# Designing a minibinder against a DUF4097 domain-containing protein

The starting design is a 65-residue minibinder that lays two of its strands alongside strands of a DUF4097 domain-containing protein from an Acidobacteriota bacterium.

Target sequence: MNGPITLTNIHNGHVEISSVGGEVVLNSVSGPLVSVTSTSGKIHYDGDFGTGGDYKLTSHTGDIEAIIPADASFDVIAKSMRGDVQNDFPLQPKKHITFVPEKGRSFVGTAGKAASSVLLRTVSGKIRLKKR

Starting design: QPSRIRILDPQPPSSRRALVIEVRGGAITITANDDGTLRIEFDGRTYIVDLDRDPDRRLPLPPPN

Predicted structure:
Amino acid sequence: MNGPITLTNIHNGHVEISSVGGEVVLNSVSGPLVSVTSTSGKIHYDGDFGTGGDYKLTSHTGDIEAIIPADASFDVIAKSMRGDVQNDFPLQPKKHITFVPEKGRSFVGTAGKAASSVLLRTVSGKIRLKKR
Amino acid sequence: QPSRIRILDPQPPSSRRALVIEVRGGAITITANDDGTLRIEFDGRTYIVDLDRDPDRRLPLPPPN
């Protein structure tokens, strides 16, 4: 079994992680691009979706959890094919993202001023977007 | 089948400010220090990478014990 991959305090760069198993933990990681692709294992993001960045967290079987300050600004698309999704943020509809949300399986919209772009996707895991 | 971590400087045209790590098991921790260096902890060992002094860095880690 692969052990966890943990990145902390990395800013202003392109971060790309491809993981087979084990947890991926990102603490205070931001940049123009943060991309995690995992086959299994949880993806845990504790940060702020820094201004102007593109954040993509995807898995096949793993859960995805993002813990984000209440005042963060981002567009989000989140979908699990088979797992539940939970979202703590008030989201407004986005005209340039036309996606019919299936209740309990996805959520789409804008928190704050849409400063960053966020994609959270898994096939069978849960997705939780939580306020810090 | 290894896991791969890439940390790249986004400023064009330099792909020379790159850290690429392949991990074949074991836990890895990468922390940015305030001085701009990266601390990599793997298999009880610590590696320090300074992308500002050595911007084209490729670091294959040894296999875990």
């Amino acid at each position: 079994m692969n052990g966890p991959i943990t990145l902390t305090n990395i800013h202003n760069g392109h971060v790309e992680i491809s993981s087979v198993g084990g947890e991926v933990v990102l603490n205070s990681v931001s940049g123009p691009l943060v991309s995690v692709t995992s086959t299994s294992g949880k993806i845990h993001y504790d940060g702020d979706f820094g201004t102007g960045g593109d954040y993509k967290l995807t898995s096949h079987t793993g859960d995805i959890e993002a813990i984000i300050p209440a005042d963060a600004s981002f567009d989000v698309i989140a979908k699990s094919m088979r797992g539940d999704v939970q979202n703590d943020f008030p989201l407004q509809p986005k005209k340039h993202i036309t996606f019919v949300p299936e209740k309990g399986r996805s959520f789409v919209g804008t928190a704050g001023k849409a400063a960053s772009s966020v994609l959270l996707r898994t096939v069978s895991g849960k997705i939780r977007l939580k306020k810090r | 089948q290894p896991s791969r971590i890439r940390i790249l400087d986004p400023q064009p045209p330099s792909s020379r400010r790159a850290l690429v790590i392949e991990v074949r098991g074991g836990a890895i921790t990468i922390t940015a220090n305030d001085d701009g260096t990266l601390r990599i902890e793997f298999d009880g060992r610590t590696y320090i990478v300074d992308l500002d002094r050595d911007p084209d860095r490729r670091l294959p880690l040894p296999p875990p014990n």

All structures and binding effects described here are computed predictions, not measurements.

In binder strand 1, R4, R6 and L8 form backbone hydrogen bonds with target S18, E16 and H14. In strand 3, I28, I30 and A32 pair with the backbone of target P4, T6 and T8. Hydrophobic side chains, including binder I5, I7, I28 and I30, cover a patch formed by target I5, L7, I10 and I17.

Each round is compared with the working design, the best sequence so far. Residues belong to the binder unless identified as the target's.

## Round 1

What happens with P2Q/I28M? The variant scores far below the starting design. I28 pairs with target P4 and T6 and rests against target I5, while P2 only grazes target V20. With both replaced, the binder cannot be placed reliably. Flexible methionine may fit less well than branched isoleucine, though P2Q could contribute.

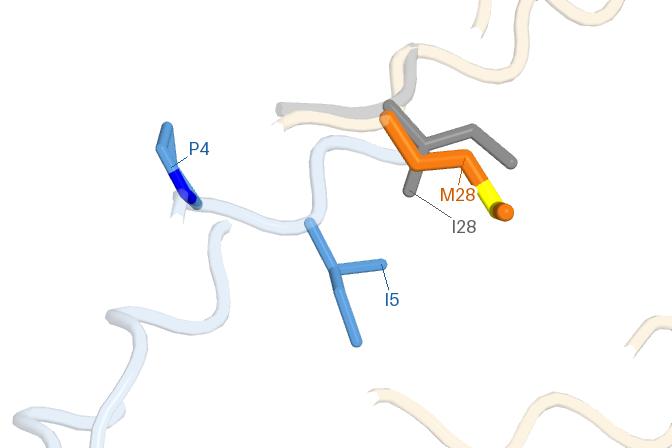
I28M beside target P4 and I5, with the old side chain gray, the new one orange and target residues blue. These views use one predicted model apiece and draw its polar contacts as dashes; only those that persist from model to model count as bonds in the text.

## Round 2

How does R4W/A27P/A32L fare? It comes out far behind in the prediction. W4 adds packing against target E16 and S18, and P27 and L32 retain their predecessors' contacts, but G26 loses its backbone hydrogen bond to target G3. Proline may constrain that loop, although no substitution is tested alone.

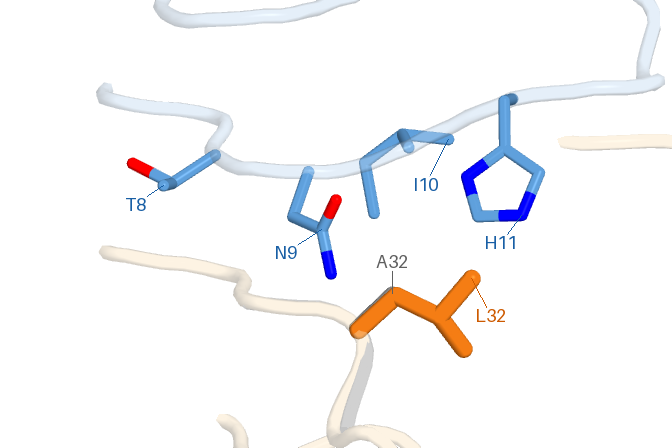
A32L beside target T8, N9, I10 and H11.

## Round 3

What does A27L/I28F do? This pair is expected to hurt greatly. A27 and I28 lie against target P4 and I5, respectively, and enlarging both leaves no dependable binding arrangement. Crowding where the backbones must approach each other is a plausible cause.

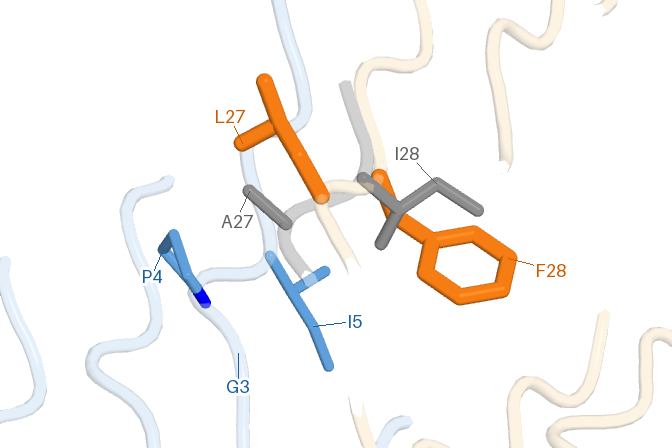
I28F and A27L near target G3, P4 and I5.

## Round 4

Where does R6E/I30K/A32F land? It scores far below the working design, and its placement is uncertain. The substitutions remove the positive partner of target E16, put a charge where I30 meets hydrophobic target L7, and add a ring where A32 meets target I10. Burying lysine could be especially costly, but the effects cannot be separated.

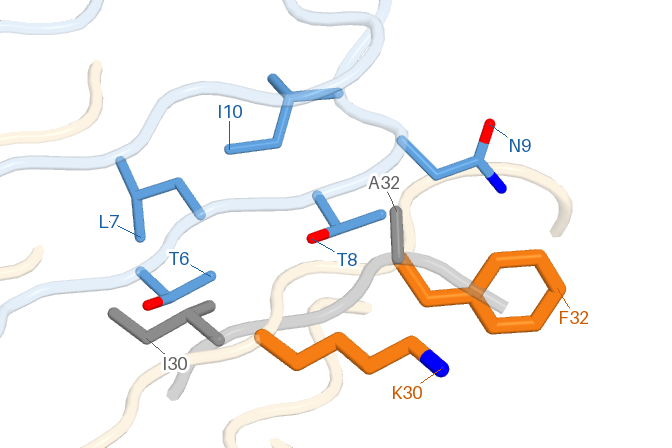
I30K and A32F along target residues T6 to I10.

## Round 5

What comes of L8V/I28A? The variant comes out behind in the prediction. Both positions keep their backbone hydrogen bonds, but the shorter side chains no longer pack against target H14 and I5. Packing also disappears from I7 and A32 to target I10, and from T29 to target T6. A new contact between S3 and target S19 apparently cannot compensate.

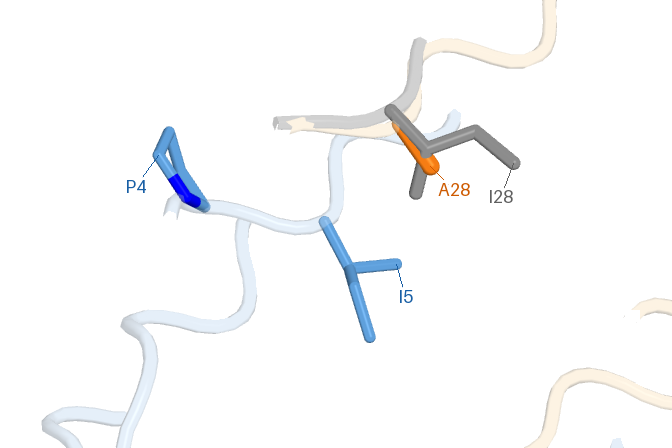
I28A beside target P4 and I5.

## Round 6

How does I28F/T31M compare? It scores far below the working design. The original residues lean on target I5 and T8, whereas the variant has no trustworthy docked structure. Phenylalanine at 28 also appears in round 3, which suggests that the ring fits poorly without clearing T31M.

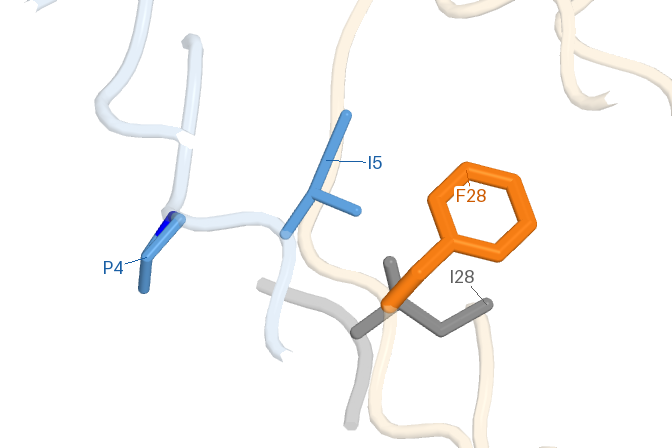
I28F beside target P4 and I5.

## Round 7

What is the effect of A27T/I28H/T29R? The set is expected to hurt badly. T27 gains a hydrogen bond to the backbone of target G3, but H28 loses the packing against target I5 and R29 only brushes target T6.

The binder shifts, bringing L19 to target I10 and H14 and I21 to target L7, while S3, R4 and I5 lose contacts with target V20, S18 and I5. A polar ring beside the hydrophobic patch may drive this rearrangement.

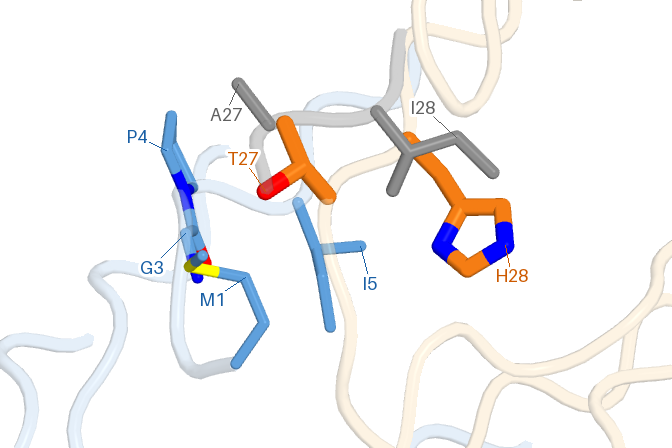
I28H and A27T near target M1, G3, P4 and I5.

## Round 8

What about Q1S/S3Y? It comes out far behind in the prediction, with no reliable placement. Q1 scarcely reaches the target, but S3 hydrogen-bonds to the backbone of target V20. Tyrosine carries its hydroxyl much farther out than serine and may not fit that space, making it the likelier cause.

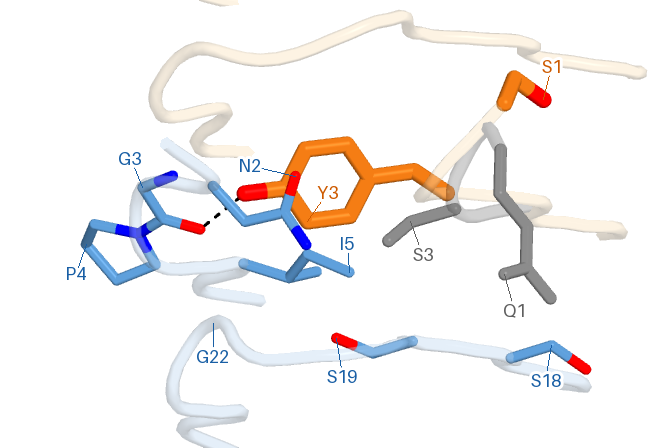
S3Y and Q1S near target N2, I5, S18 and S19.

## Round 9

How does L8I/A32R turn out? It scores far above the starting sequence and becomes the working design. I8 keeps the backbone pairing and packing with target H14. R32 keeps the backbone-mediated bonds to target T8 and N9 but gives up packing against target I10, and G26 gains a backbone bond to target M1.

These contacts do not explain so large a gain. Isoleucine's preference for strands may contribute, but neither substitution can be credited alone.

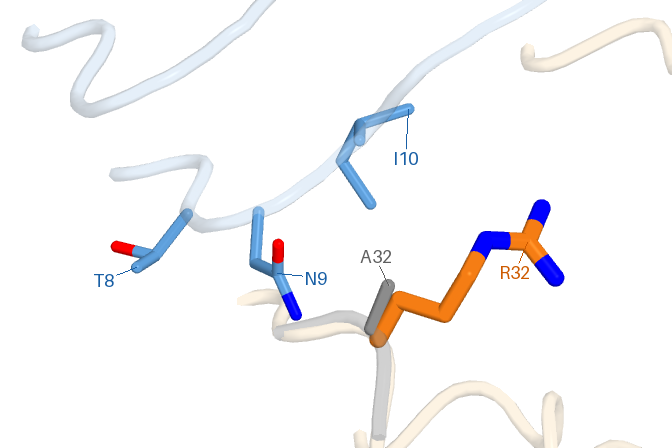
A32R beside target T8, N9 and I10.

## Round 10

What follows from S3D/I30V/F42H? The combination is expected to help, and it is carried into the working design. D3 retains the bond to the backbone of target V20, adds a hydrogen bond to target N2 and nestles against target I5 and S19. V30 preserves the strand pairing and contact with target L7, while position 42 has no lasting target contact either way.

Elsewhere, P10 picks up target N12 and G26 releases target M1. Aspartate's added contacts offer the most visible explanation, though an unproven one.

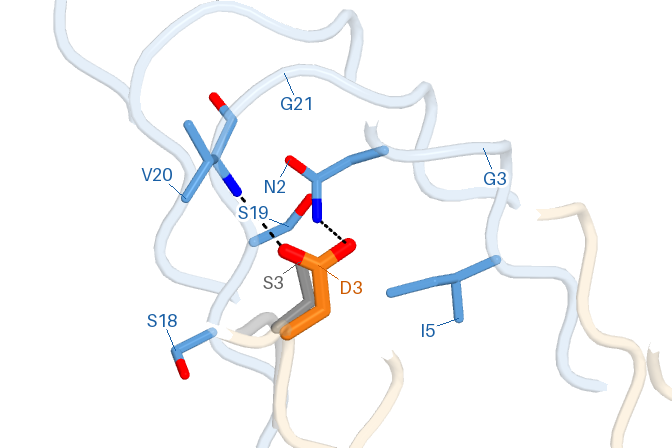
S3D among target N2, I5, S19 and V20.

## Round 11

Where does Q1F/I5P/I7V stand? It scores far below the working design and cannot be docked with confidence. Q1 is peripheral, but binder I5 covers target I5, L7 and I17, and I7 meets target I10. Proline lacks a backbone amide hydrogen and tends to break strands, so I5P is the leading suspect.

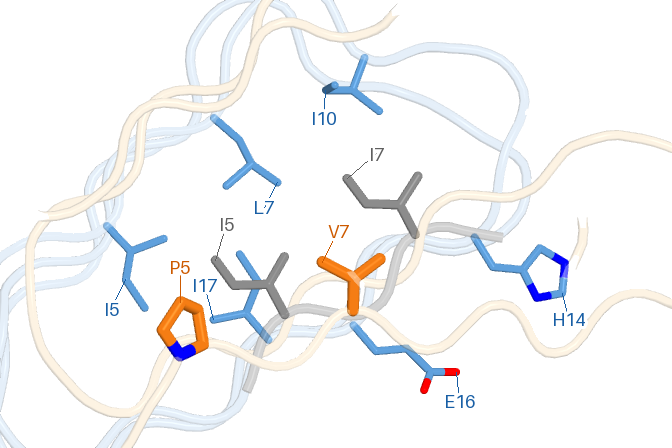
I5P and I7V, laid onto the earlier design's pose, near target I5, L7, I10 and I17.

## Round 12

What does P10K/A27K/L38T bring? It scores about level, so the working design stays. K10 trades contact with target N12 and G13 for target H14, K27 still lies against target P4, and T38 drops a marginal contact with target I10. These positions seem tolerant, which also points toward I28F as the problem in round 3.

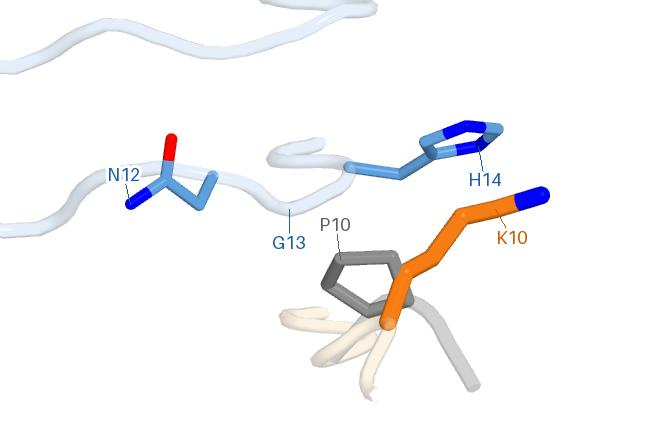
P10K beside target N12, G13 and H14.

## Round 13

How does D9L/P13D/I28V perform? It comes out roughly even in the prediction and is not kept. V28 holds the backbone pairing but loses packing against target I5. L9 skims target I10, H11 and G13, and position 13 still has no steady contact. D3 gains a hydrogen bond to target S19, perhaps offsetting contacts lost between P10 and target G13 and between T29 and target T6.

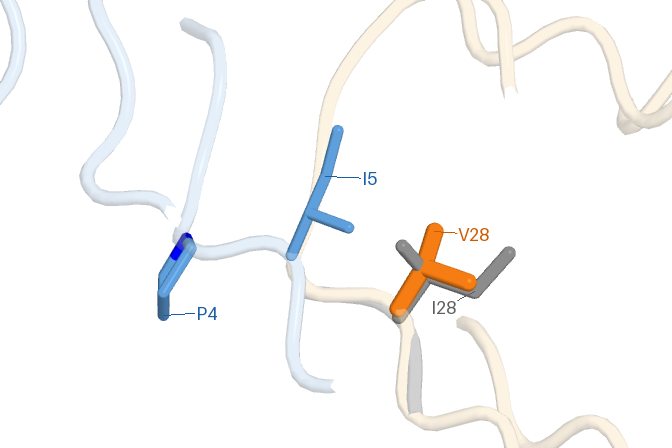
I28V beside target P4 and I5.

## Round 14

What happens with I5V/G26S/V30L? The variant scores far below the working design, and the contacts do not show why. V5 and L30 keep the same partners, S26 remains at the fringe near target G3, and P10 even gains target H14. Losing glycine's flexibility or valine's strand preference at 30 might matter, as might the smaller side chain at 5.

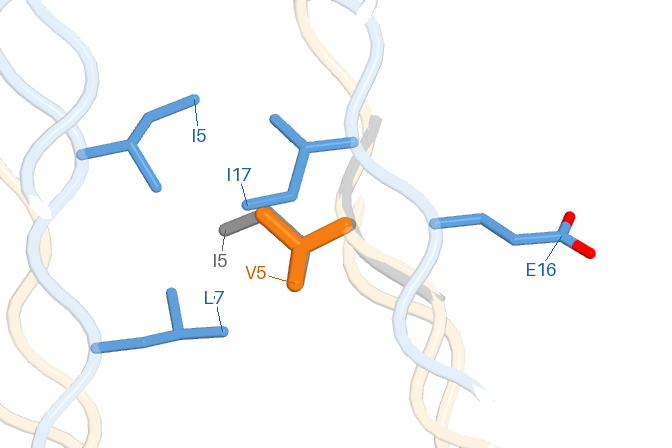
I5V near target I5, L7, E16 and I17.

## Round 15

How does D3S/R6E/L38H compare? Little change is expected, and the working design stands. S3 keeps only the bond to target V20, H38 has no steady contact, and P10 leaves target N12 and G13. E6 still pairs with the backbone of target E16, but like charges replace the salt bridge. Neither that bridge nor aspartate's extra contacts appears essential, which tempers the explanation in round 10.

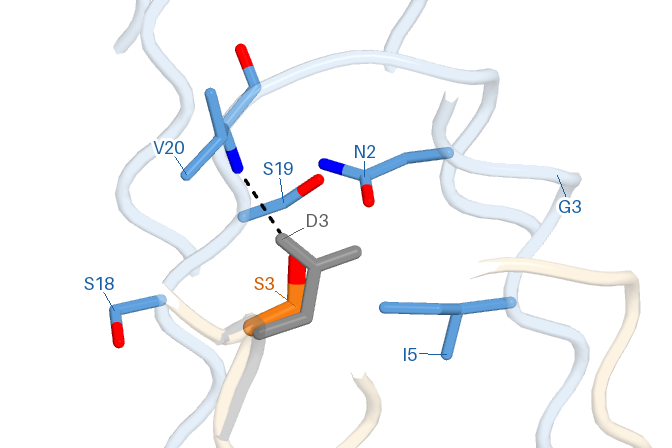
D3S among target N2, I5, S19 and V20.

## Round 16

What does R16P/T29R do? It comes out behind in the prediction. R29 rests against target T6 as threonine does, and position 16 has no steady target contact before or after. P10 loses target N12 and G13, possibly because P16 reshapes the loop. That loss is tolerated in round 15, however, so the cause remains unclear.

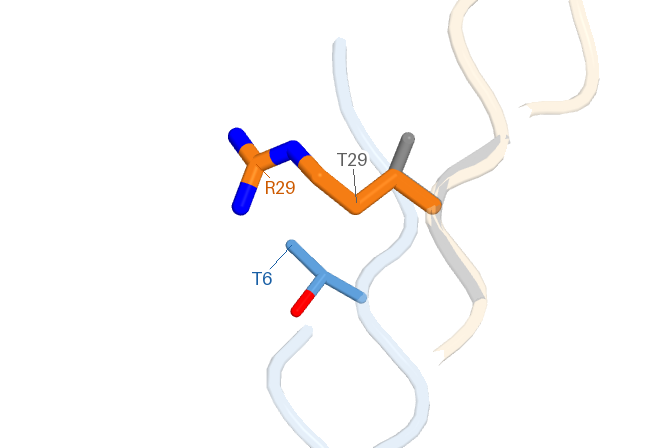
T29R beside target T6.

## Round 17

Where does I28V/I40V land? It scores about the same as the working design and is not adopted. V28 again keeps its bonds to target P4 and T6 without packing against target I5, and T29 loses target T6. Position 40 makes no lasting target contact. Together with round 13, this suggests that a strand-favoring, beta-branched residue at 28 matters more than reaching target I5.

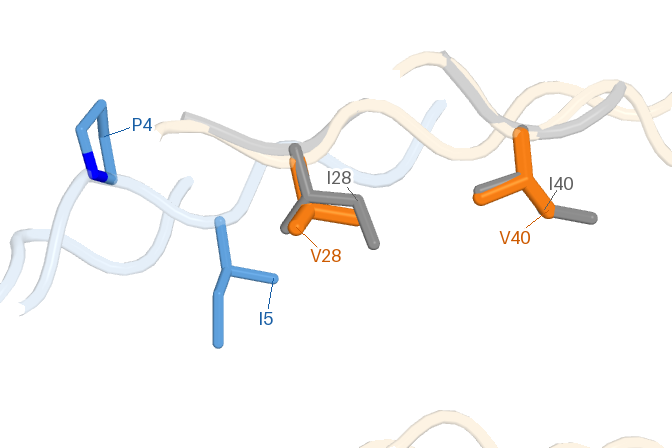
I28V and I40V with target P4 and I5.

## Round 18

What comes of R4M/T29H? The prediction is essentially a tie, leaving the working design unchanged. M4 preserves the backbone pairing with target S18. H29 stays against target T6 and adds a hydrogen bond to target T8, while R6 loses its salt bridge to target E16. These changes may cancel, or each may matter little.

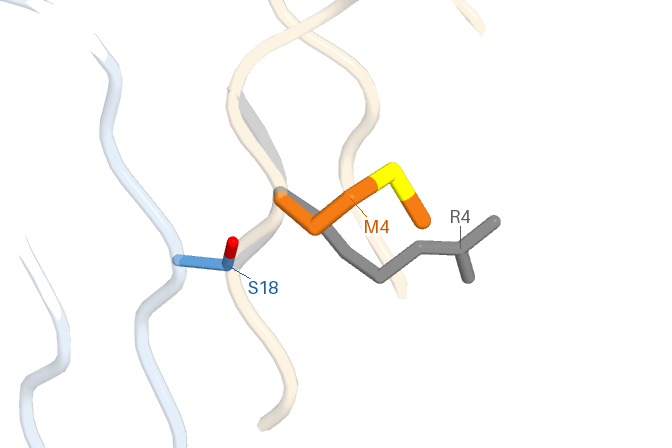
R4M beside target S18.

## What the predictions favor

The best design comes from round 10 and carries S3D/L8I/I30V/A32R/F42H. It scores far above the start, and its interface is predicted with confidence.

Final design: QPDRIRIIDPQPPSSRRALVIEVRGGAITVTRNDDGTLRIEHDGRTYIVDLDRDPDRRLPLPPPN

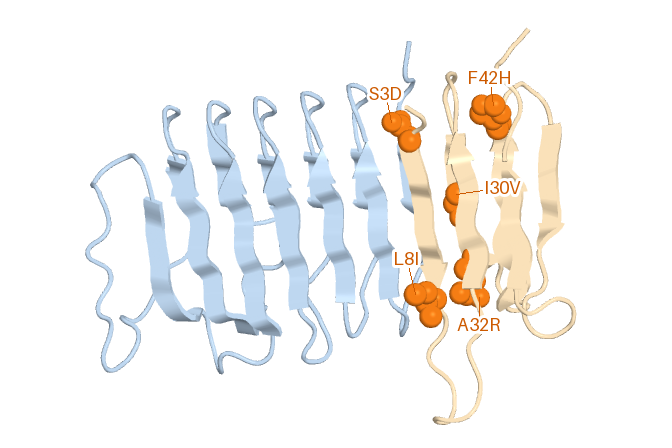
The final complex, with the target pale blue, the binder pale orange and side chains that differ from the start shown as orange spheres.

The predictions favor a binder that pairs with both target strands: positions 4, 6 and 8 with target S18, E16 and H14, and positions 28, 30 and 32 with target P4, T6 and T8. Beta-branched hydrophobic residues suit this arrangement, with isoleucine at 5, 7 and 8 and isoleucine or valine at 28 and 30. A small polar residue at 3, aspartate or serine, reaches the backbone of target V20. Arginine at 32 is favored together with I8, while the salt bridge at 6 and the side chains at 10 and 38 appear negotiable.

The modelled results argue against aromatic residues, methionine or alanine at 28, lysine or leucine at 30, bulky hydrophobic residues at 32, arginine at 29, tyrosine at 3, and proline at 5 or 27. Each appears only alongside other substitutions, so these cautions are inferences. The best supported is to keep position 28 compact, hydrophobic and beta-branched.